# Antibody variants against a bacterial S4 domain protein

Target, S4 domain protein: MTQMPTDDPTIQLDQFLKIMNLVATGGQAKMVIQGGFVEVNGETETRRKRKLRHGDLVSFEGTTLQVEFDE

Starting antibody Fv, numbered sequentially along each chain: VH: QVQLVQSGAEVKKPGASVKVSCKASGYTSDNAHLNWMRQAPGQGLEWMGWIDLEHRMITYADKFQGRVTFTLDTSISTAYMELSRLRSDDTAVYYCARIDLESESKGLEKWGQGTLVTVSS VL: DVVMTQSPLSLPVTLGQPASISCRSSQSMGEKLIVNYLHWYLQKPGQSPQLLIYLISNRFWGVPDRFSGSGSGTDFTLKISRVEAEDVGVYYCMQTPGALNTFGQGTKLEIK

The two are predicted to dock like this:
Amino acid sequence: MTQMPTDDPTIQLDQFLKIMNLVATGGQAKMVIQGGFVEVNGETETRRKRKLRHGDLVSFEGTTLQVEFDE
Amino acid sequence: QVQLVQSGAEVKKPGASVKVSCKASGYTSDNAHLNWMRQAPGQGLEWMGWIDLEHRMITYADKFQGRVTFTLDTSISTAYMELSRLRSDDTAVYYCARIDLESESKGLEKWGQGTLVTVSS
Amino acid sequence: DVVMTQSPLSLPVTLGQPASISCRSSQSMGEKLIVNYLHWYLQKPGQSPQLLIYLISNRFWGVPDRFSGSGSGTDFTLKISRVEAEDVGVYYCMQTPGALNTFGQGTKLEIK
């Protein structure tokens, strides 16, 4: 019996900043990501559509958030 | 008009777990964060974290990381907060409250009535 | 980590007199690239908290105009121009960006 494959959930970096209320708009997300103000796992990330997975660390303006999804 | 109704008071022993429910009635938008706070007797409000209802993203406050779990049952419009390895200083009133991400305020406009959890030996 | 520090923690006020509550952030909000969310809540005796002021200076629906908020950077103020008996309770400031959703310690306003 074959189980349906379960894809681990992901979210794009710009969406993450917006839903976490770190930015108010997609335009603000673009500005801060492409301006080099955001790090993912300790490295500057300038790609708005960078996929984030459970456990990734996002740093912005002195705050580091771990990406966590409901199971 | 949304109302948040929480489960009733609980009495627990140290080392146990508690699971508090928060049911939304009258309105069930997914574009929202459901926040959890607590307030020990005579003390201030303490933020525990939130869950994004649409994307199921979770943020736990550092103090509670590893002891708290947020879950959703969208079929009954109910969120849960489970706190494990209870200690006497976890005695508090626990609140759920909602931020509507489309609102002008981006604030905690709707609050549950609170759930008293007493942890005693 | 952001710490929100309120002062005073206890505020006895004569009816009809002004009151002022301070909230200070350990992290400057005015130097950020992004609009900061700082809100004020009132918890009346025996009740759940209620939103009072949002986004620093905006009164929530039904909040009397004797309440006003101001501030920038690390320093924020809630003012009541003329205190009424129904204003009794604990006032909290809260910063809401992401994992920095922290409350101040609260200011208990009471009539002396």

Every structure and binding outcome here is a prediction from a modelled interface, not a measurement.

## 1. Heavy K106F

Heavy Lys106, in CDR-H3, has no lasting target contact. Is the K106F variant predicted to bind less well than the start?

Yes, less well, so the start remains the running best. The variant cannot be placed reliably on the target, leaving the cause unclear.

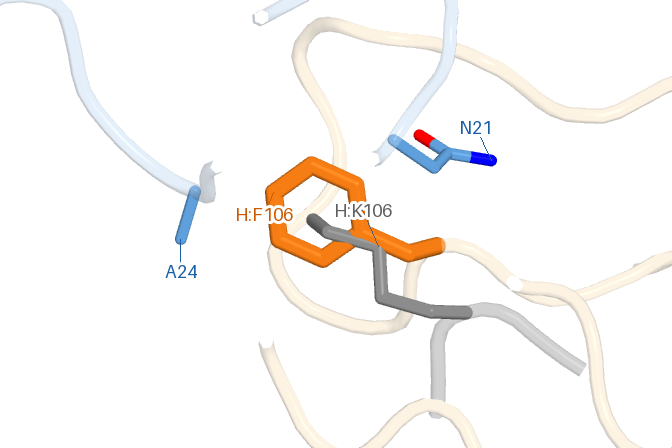
Heavy K106F, with the old side chain gray, the new one orange, and target Asn21 and Ala24 blue. In every panel, a dashed line is a polar contact in that particular model; some don't hold up in repeat predictions, and the text doesn't count them.

## 2. Heavy I58F + light V35H

Heavy Ile58 (CDR-H2) shares a backbone hydrogen bond with target Glu68 and rests against Asp70, while light Val35 (CDR-L1) grazes target Gln28. Does predicted binding drop after these swaps?

Yes, it drops, and neither is kept. No dependable pose emerges to show which swap is responsible.

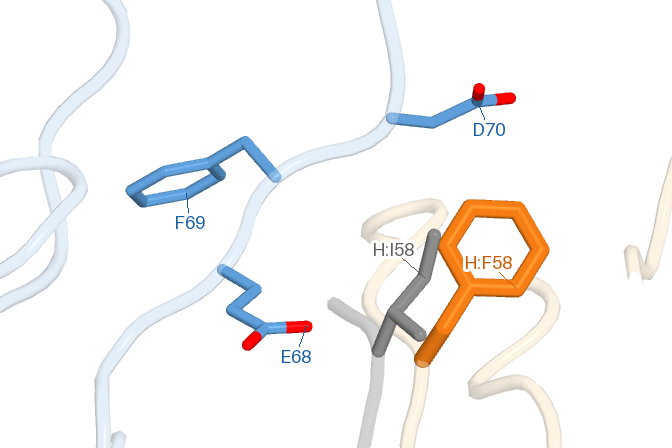
Heavy I58F with target Glu68, Phe69 and Asp70.

## 3. Heavy I58V + light A99P

Heavy Ile58 lies along target Glu68 and Asp70, and light Ala99 (CDR-L3) touches target Leu65. Does this pair improve predicted binding?

Yes, greatly, and it becomes the running best. Heavy Val58 keeps the backbone bond and adds packing against target Glu68, while light Pro99 reaches target Met20 as well as Leu65. A snugger fit probably helps, though neither swap can be credited alone.

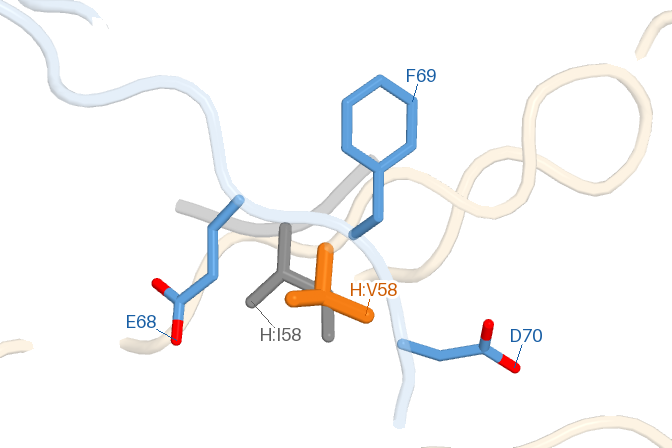
Heavy I58V with target Glu68, Phe69 and Asp70.

## 4. Heavy D52H

Heavy Asp52 (CDR-H2) sits against target Ile19. Could D52H tighten the modelled hold?

Yes, it tightens, and the swap joins the running best. Heavy His52 still meets target Ile19, now alongside heavy Trp50, although heavy Arg56 loses a salt bridge to target Glu71. A mostly neutral ring likely suits isoleucine better than a carboxylate does.

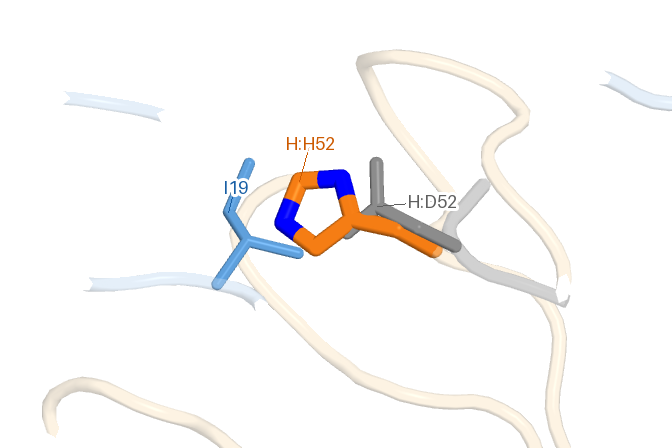
Heavy D52H with target Ile19.

## 5. Heavy W50I + heavy H55A

In CDR-H2, heavy Trp50 covers target Ile19 and Met20, and heavy His55 covers target Ile11 and Ile19. Are these swaps expected to strengthen, weaken or preserve binding?

They weaken it, by this estimate, and are dropped. Heavy Ile50 only brushes target Met20, and heavy Ala55 retains just target Ile19. Despite new contacts elsewhere, the smaller side chains probably cover this hydrophobic patch less well.

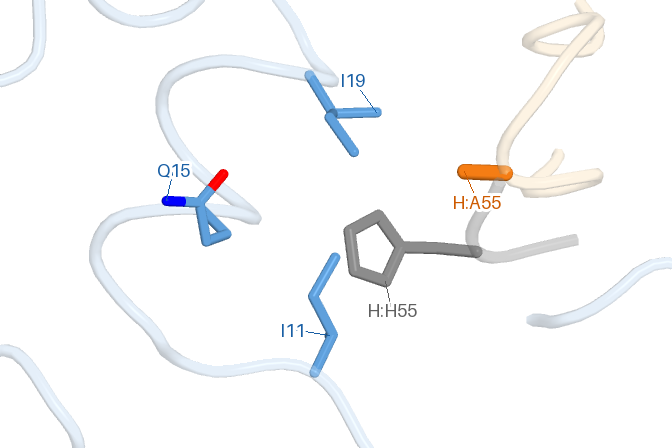
Heavy H55A with target Ile11, Gln15 and Ile19.

## 6. Light Y37W

Light Tyr37 (CDR-L1) skims target Ala24. Is the Y37W variant predicted to bind less well than the running best?

No, about as well, and tyrosine stays. The tryptophan only grazes target Asn21 and Ala24, so its larger ring seems to find little to grip.

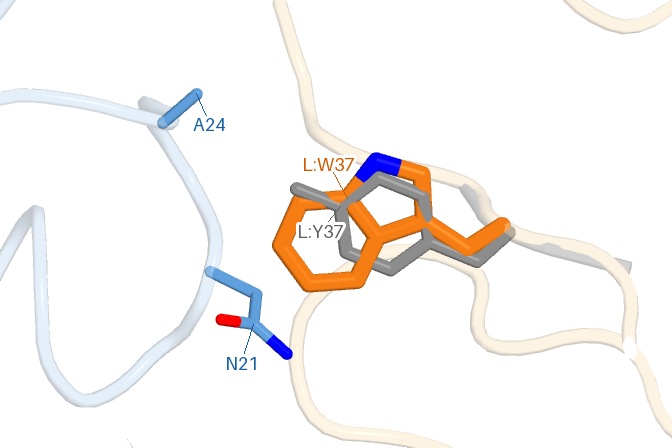
Light Y37W with target Asn21 and Ala24.

## 7. Heavy I51R + heavy H52W

In CDR-H2, heavy Ile51 contacts target Asp70, and heavy His52 contacts target Ile19. Does predicted binding fall with these swaps?

Yes, steeply, and both are discarded. Heavy Arg51 hardly reaches target Asp70 and Glu71, while heavy Trp52 meets target Gln15 and Ile19. The pose shifts, and heavy Trp50 and His55 both lose target Ile19, suggesting that the added bulk displaces useful neighbours.

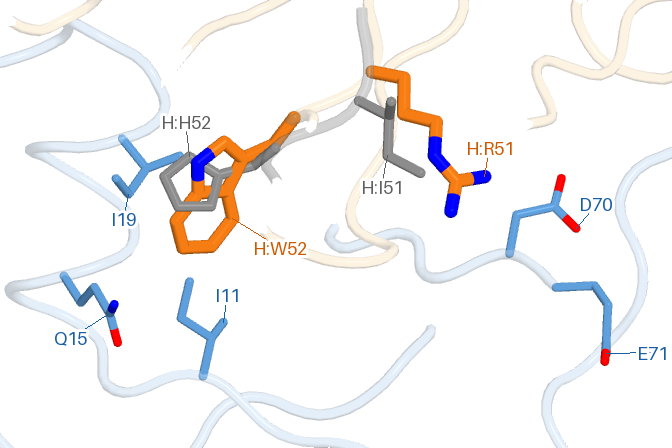
Heavy I51R + H52W with target Ile11, Gln15, Ile19, Asp70 and Glu71.

## 8. Heavy R56K + light I34L

Heavy Arg56 (CDR-H2) holds target Asp70 through packing, a backbone hydrogen bond and a salt bridge. Light Ile34 (CDR-L1) contacts target Leu22, Phe60 and Glu61, with a backbone hydrogen bond to the last. Do these swaps improve predicted binding?

No, they worsen it and are not kept. Heavy Lys56 loses the salt bridge, and light Leu34 retains only target Leu22. Shape may matter even when charge and hydrophobicity are conserved.

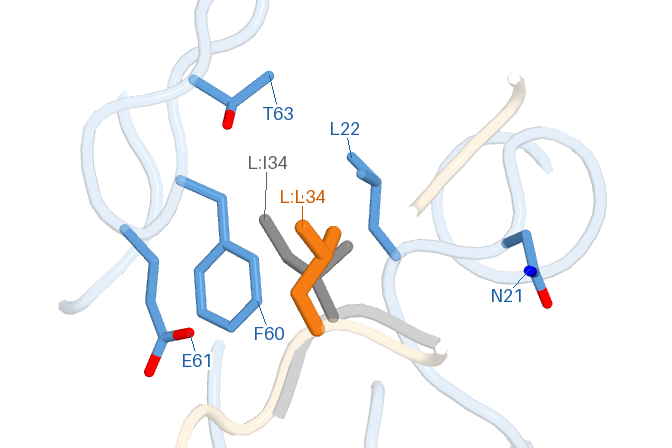
Light I34L with target Leu22, Phe60 and Glu61.

## 9. Light K32V + light G98L

Light Lys32 (CDR-L1) touches target Glu61 and hydrogen-bonds to its backbone, while the backbone of light Gly98 (CDR-L3) bonds to target Asn21. Could this pair give a tighter modelled hold?

No, a far looser one, so the running best stands. Light Val32 makes no lasting contact, and light Leu98 trades its hydrogen bond for packing against target Leu22, which light Ile34 loses. That exchange probably cannot repay the missing polar bonds.

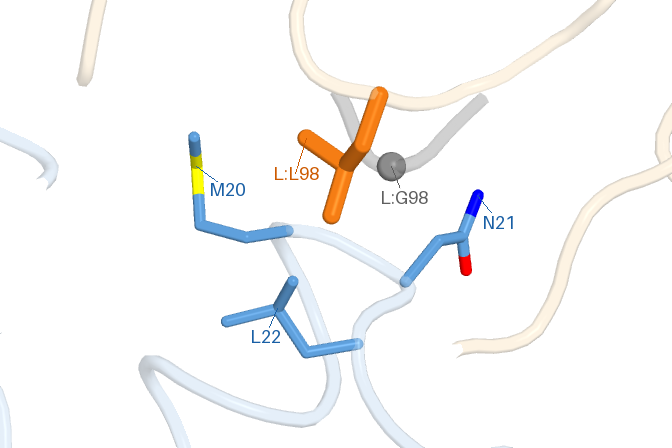
Light G98L with target Met20, Asn21 and Leu22.

## 10. Light I34K + light G98K

Light Ile34 lies against target Leu22, Phe60 and Glu61, and light Gly98 bonds to target Asn21. Are lysines here expected to strengthen, weaken or preserve binding?

They greatly weaken it, by this estimate, and are set aside. Light Lys34 has no stable contact, light Lys98 meets target Leu22 instead of Asn21, and light Val35 loses its backbone bond to target Asn21. Long, charged side chains seem ill suited to this partly hydrophobic surface.

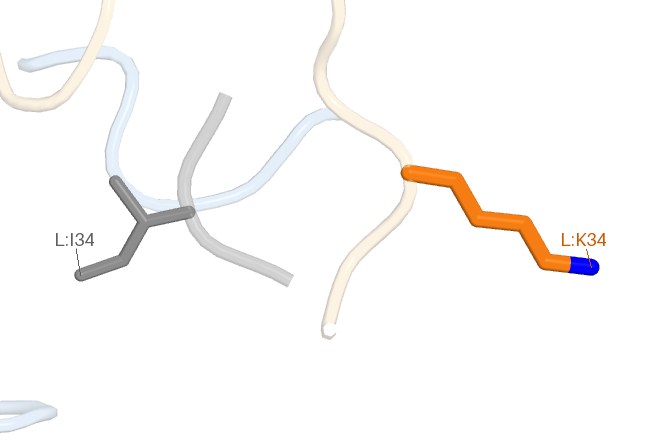
Light I34K, with the old binder laid onto the new pose and no target residue close enough to draw.

## 11. Light P99E

Light Pro99 nestles against target Met20 and Leu65. Is the P99E variant predicted to bind less well than the running best?

Yes, far less well, so proline stays. The glutamate merely brushes target Met20, Leu22 and Thr63, and light Val35 again loses its bond to target Asn21. This single swap suggests that the site prefers a compact, nonpolar residue to a charged one.

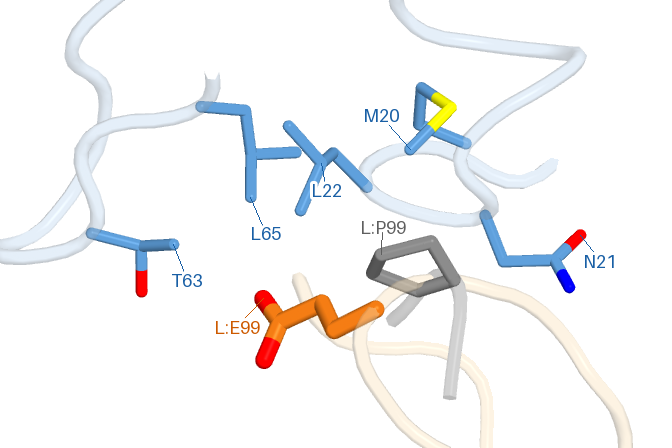
Light P99E with target Met20, Leu22, Thr63 and Leu65.

## 12. Light L33I

Light Leu33 (CDR-L1) touches target Phe60 and makes a backbone hydrogen bond to target Glu61. Does predicted binding go down after L33I?

No, it stays about level, and leucine is retained. Isoleucine preserves both interactions, and its added packing against target Glu61 apparently counts for little.

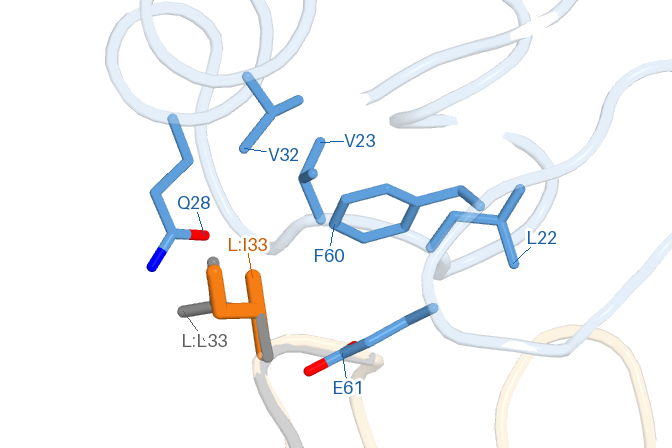
Light L33I with target Val32, Phe60 and Glu61.

## 13. Heavy E102D

Heavy Glu102 (CDR-H3) has no persistent contact with the target. Does E102D improve predicted binding?

No, it is roughly neutral and is not carried forward. Aspartate keeps the charge and also makes no stable contact, which likely explains the tie.

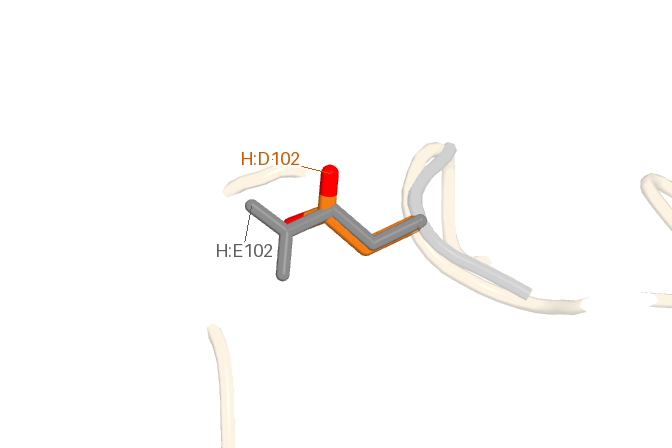
Heavy E102D, with no target residue close enough to draw.

## 14. Heavy R56P + light I34L

Heavy Arg56 pairs with target Asp70, and light Ile34 spans target Leu22, Phe60 and Glu61. Could these swaps tighten the modelled hold?

No, it becomes far looser, and neither is kept. Heavy Pro56 retains only the backbone bond, and light Leu34 makes only glancing contacts. Variant 8 shared I34L and suffered less, suggesting that proline, which also forfeits packing against target Asp70, costs more than lysine.

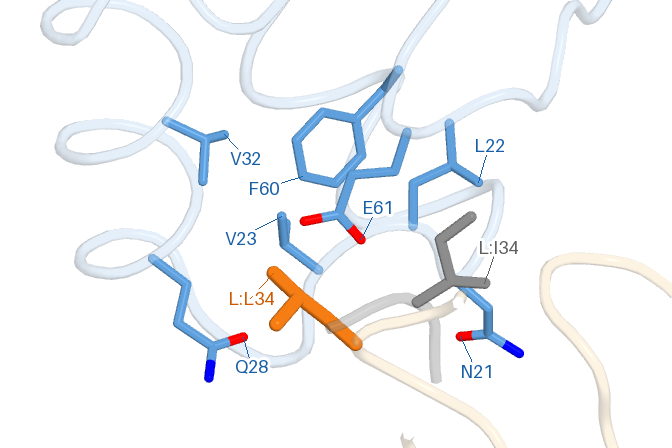
Light I34L with target Leu22, Val23, Gln28, Phe60 and Glu61.

## 15. Heavy M57V

Heavy Met57 (CDR-H2) sits among target Ile11, Phe16, Met20 and Phe69. Is M57V expected to strengthen, weaken or preserve binding?

It strengthens binding, by this estimate, and joins the running best. Heavy Val57 contacts target Ile11, Ile19 and Phe69. A short, less flexible side chain may settle here more easily, but the contacts alone do not explain the gain: heavy Trp50 loses target Ile19, and light Leu33 loses its bond to target Glu61.

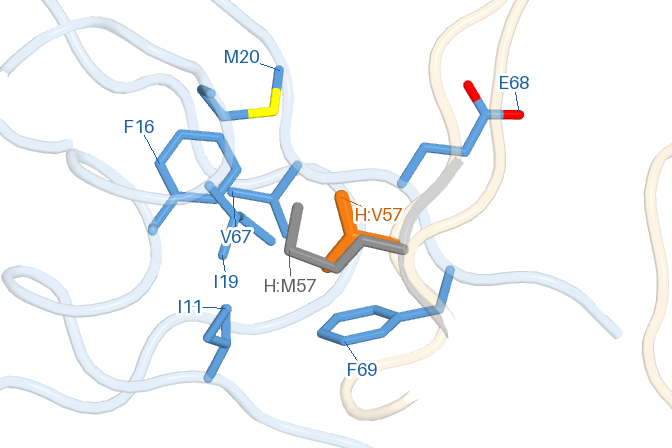
Heavy M57V with target Ile11, Phe16, Ile19, Met20 and Phe69.

## 16. Heavy V57Y + light I34Y

Heavy Val57 meets target Ile11, Ile19 and Phe69, and light Ile34 meets target Leu22, Phe60 and Glu61. Is this variant predicted to bind less well than the running best?

Yes, far less well, and it is dropped. Light Tyr34 keeps the same partners and heavy Tyr57 adds target Phe16, Val67 and Glu68, but CDR-H2 loses its backbone bonds to target Glu68 and Asp70. The ring at heavy 57 may prise the loop away, although that swap is not tested alone.

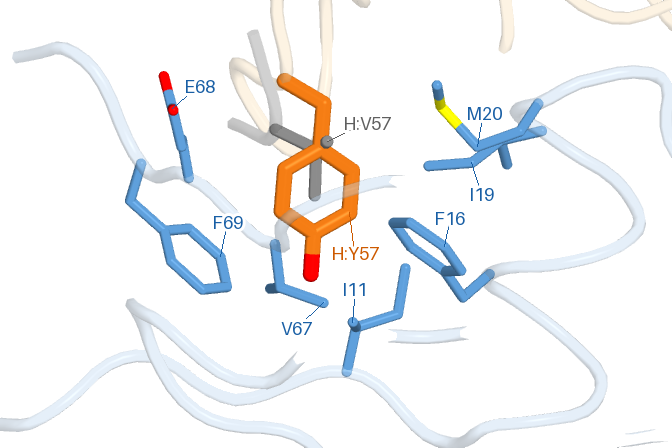
Heavy V57Y with target Ile11, Phe16, Ile19, Val67, Glu68 and Phe69.

## What this target wants from a binder

The overall best carries heavy D52H + M57V + I58V and light A99P, and is predicted to bind far better than the start.

Its sequence: VH: QVQLVQSGAEVKKPGASVKVSCKASGYTSDNAHLNWMRQAPGQGLEWMGWIHLEHRVVTYADKFQGRVTFTLDTSISTAYMELSRLRSDDTAVYYCARIDLESESKGLEKWGQGTLVTVSS VL: DVVMTQSPLSLPVTLGQPASISCRSSQSMGEKLIVNYLHWYLQKPGQSPQLLIYLISNRFWGVPDRFSGSGSGTDFTLKISRVEAEDVGVYYCMQTPGPLNTFGQGTKLEIK

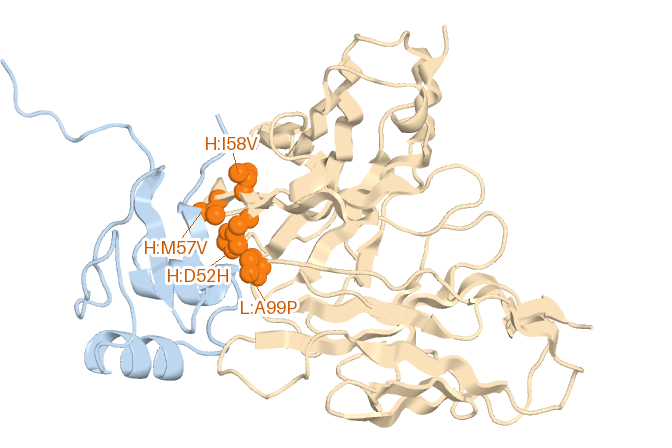
The final complex, with the target pale blue, the binder pale orange and side chains that differ from the start as orange spheres.

On the heavy chain, the predictions favor a CDR-H2 whose backbone pairs with target Glu68 and Asp70, with Arg56 supplying a salt bridge and compact valines at 57 and 58. Rings at heavy Trp50, His52 and His55 cover the hydrophobic patch of target Ile11, Ile19 and Met20.

On the light chain, they favor branched hydrophobic residues at 33 and 34 beside target Phe60, backbone bonds from Val35 and Gly98 to target Asn21, and Pro99 against target Met20 and Leu65. Conservative swaps at light 33, light 37 and heavy 102 change little.

The predictions argue most directly against glutamate at light 99. From paired swaps, and so less certainly, they also discourage added bulk at heavy 51, 52, 57 and 58, trimming heavy Trp50 and His55, and replacing heavy Arg56 or light Lys32, Ile34 or Gly98.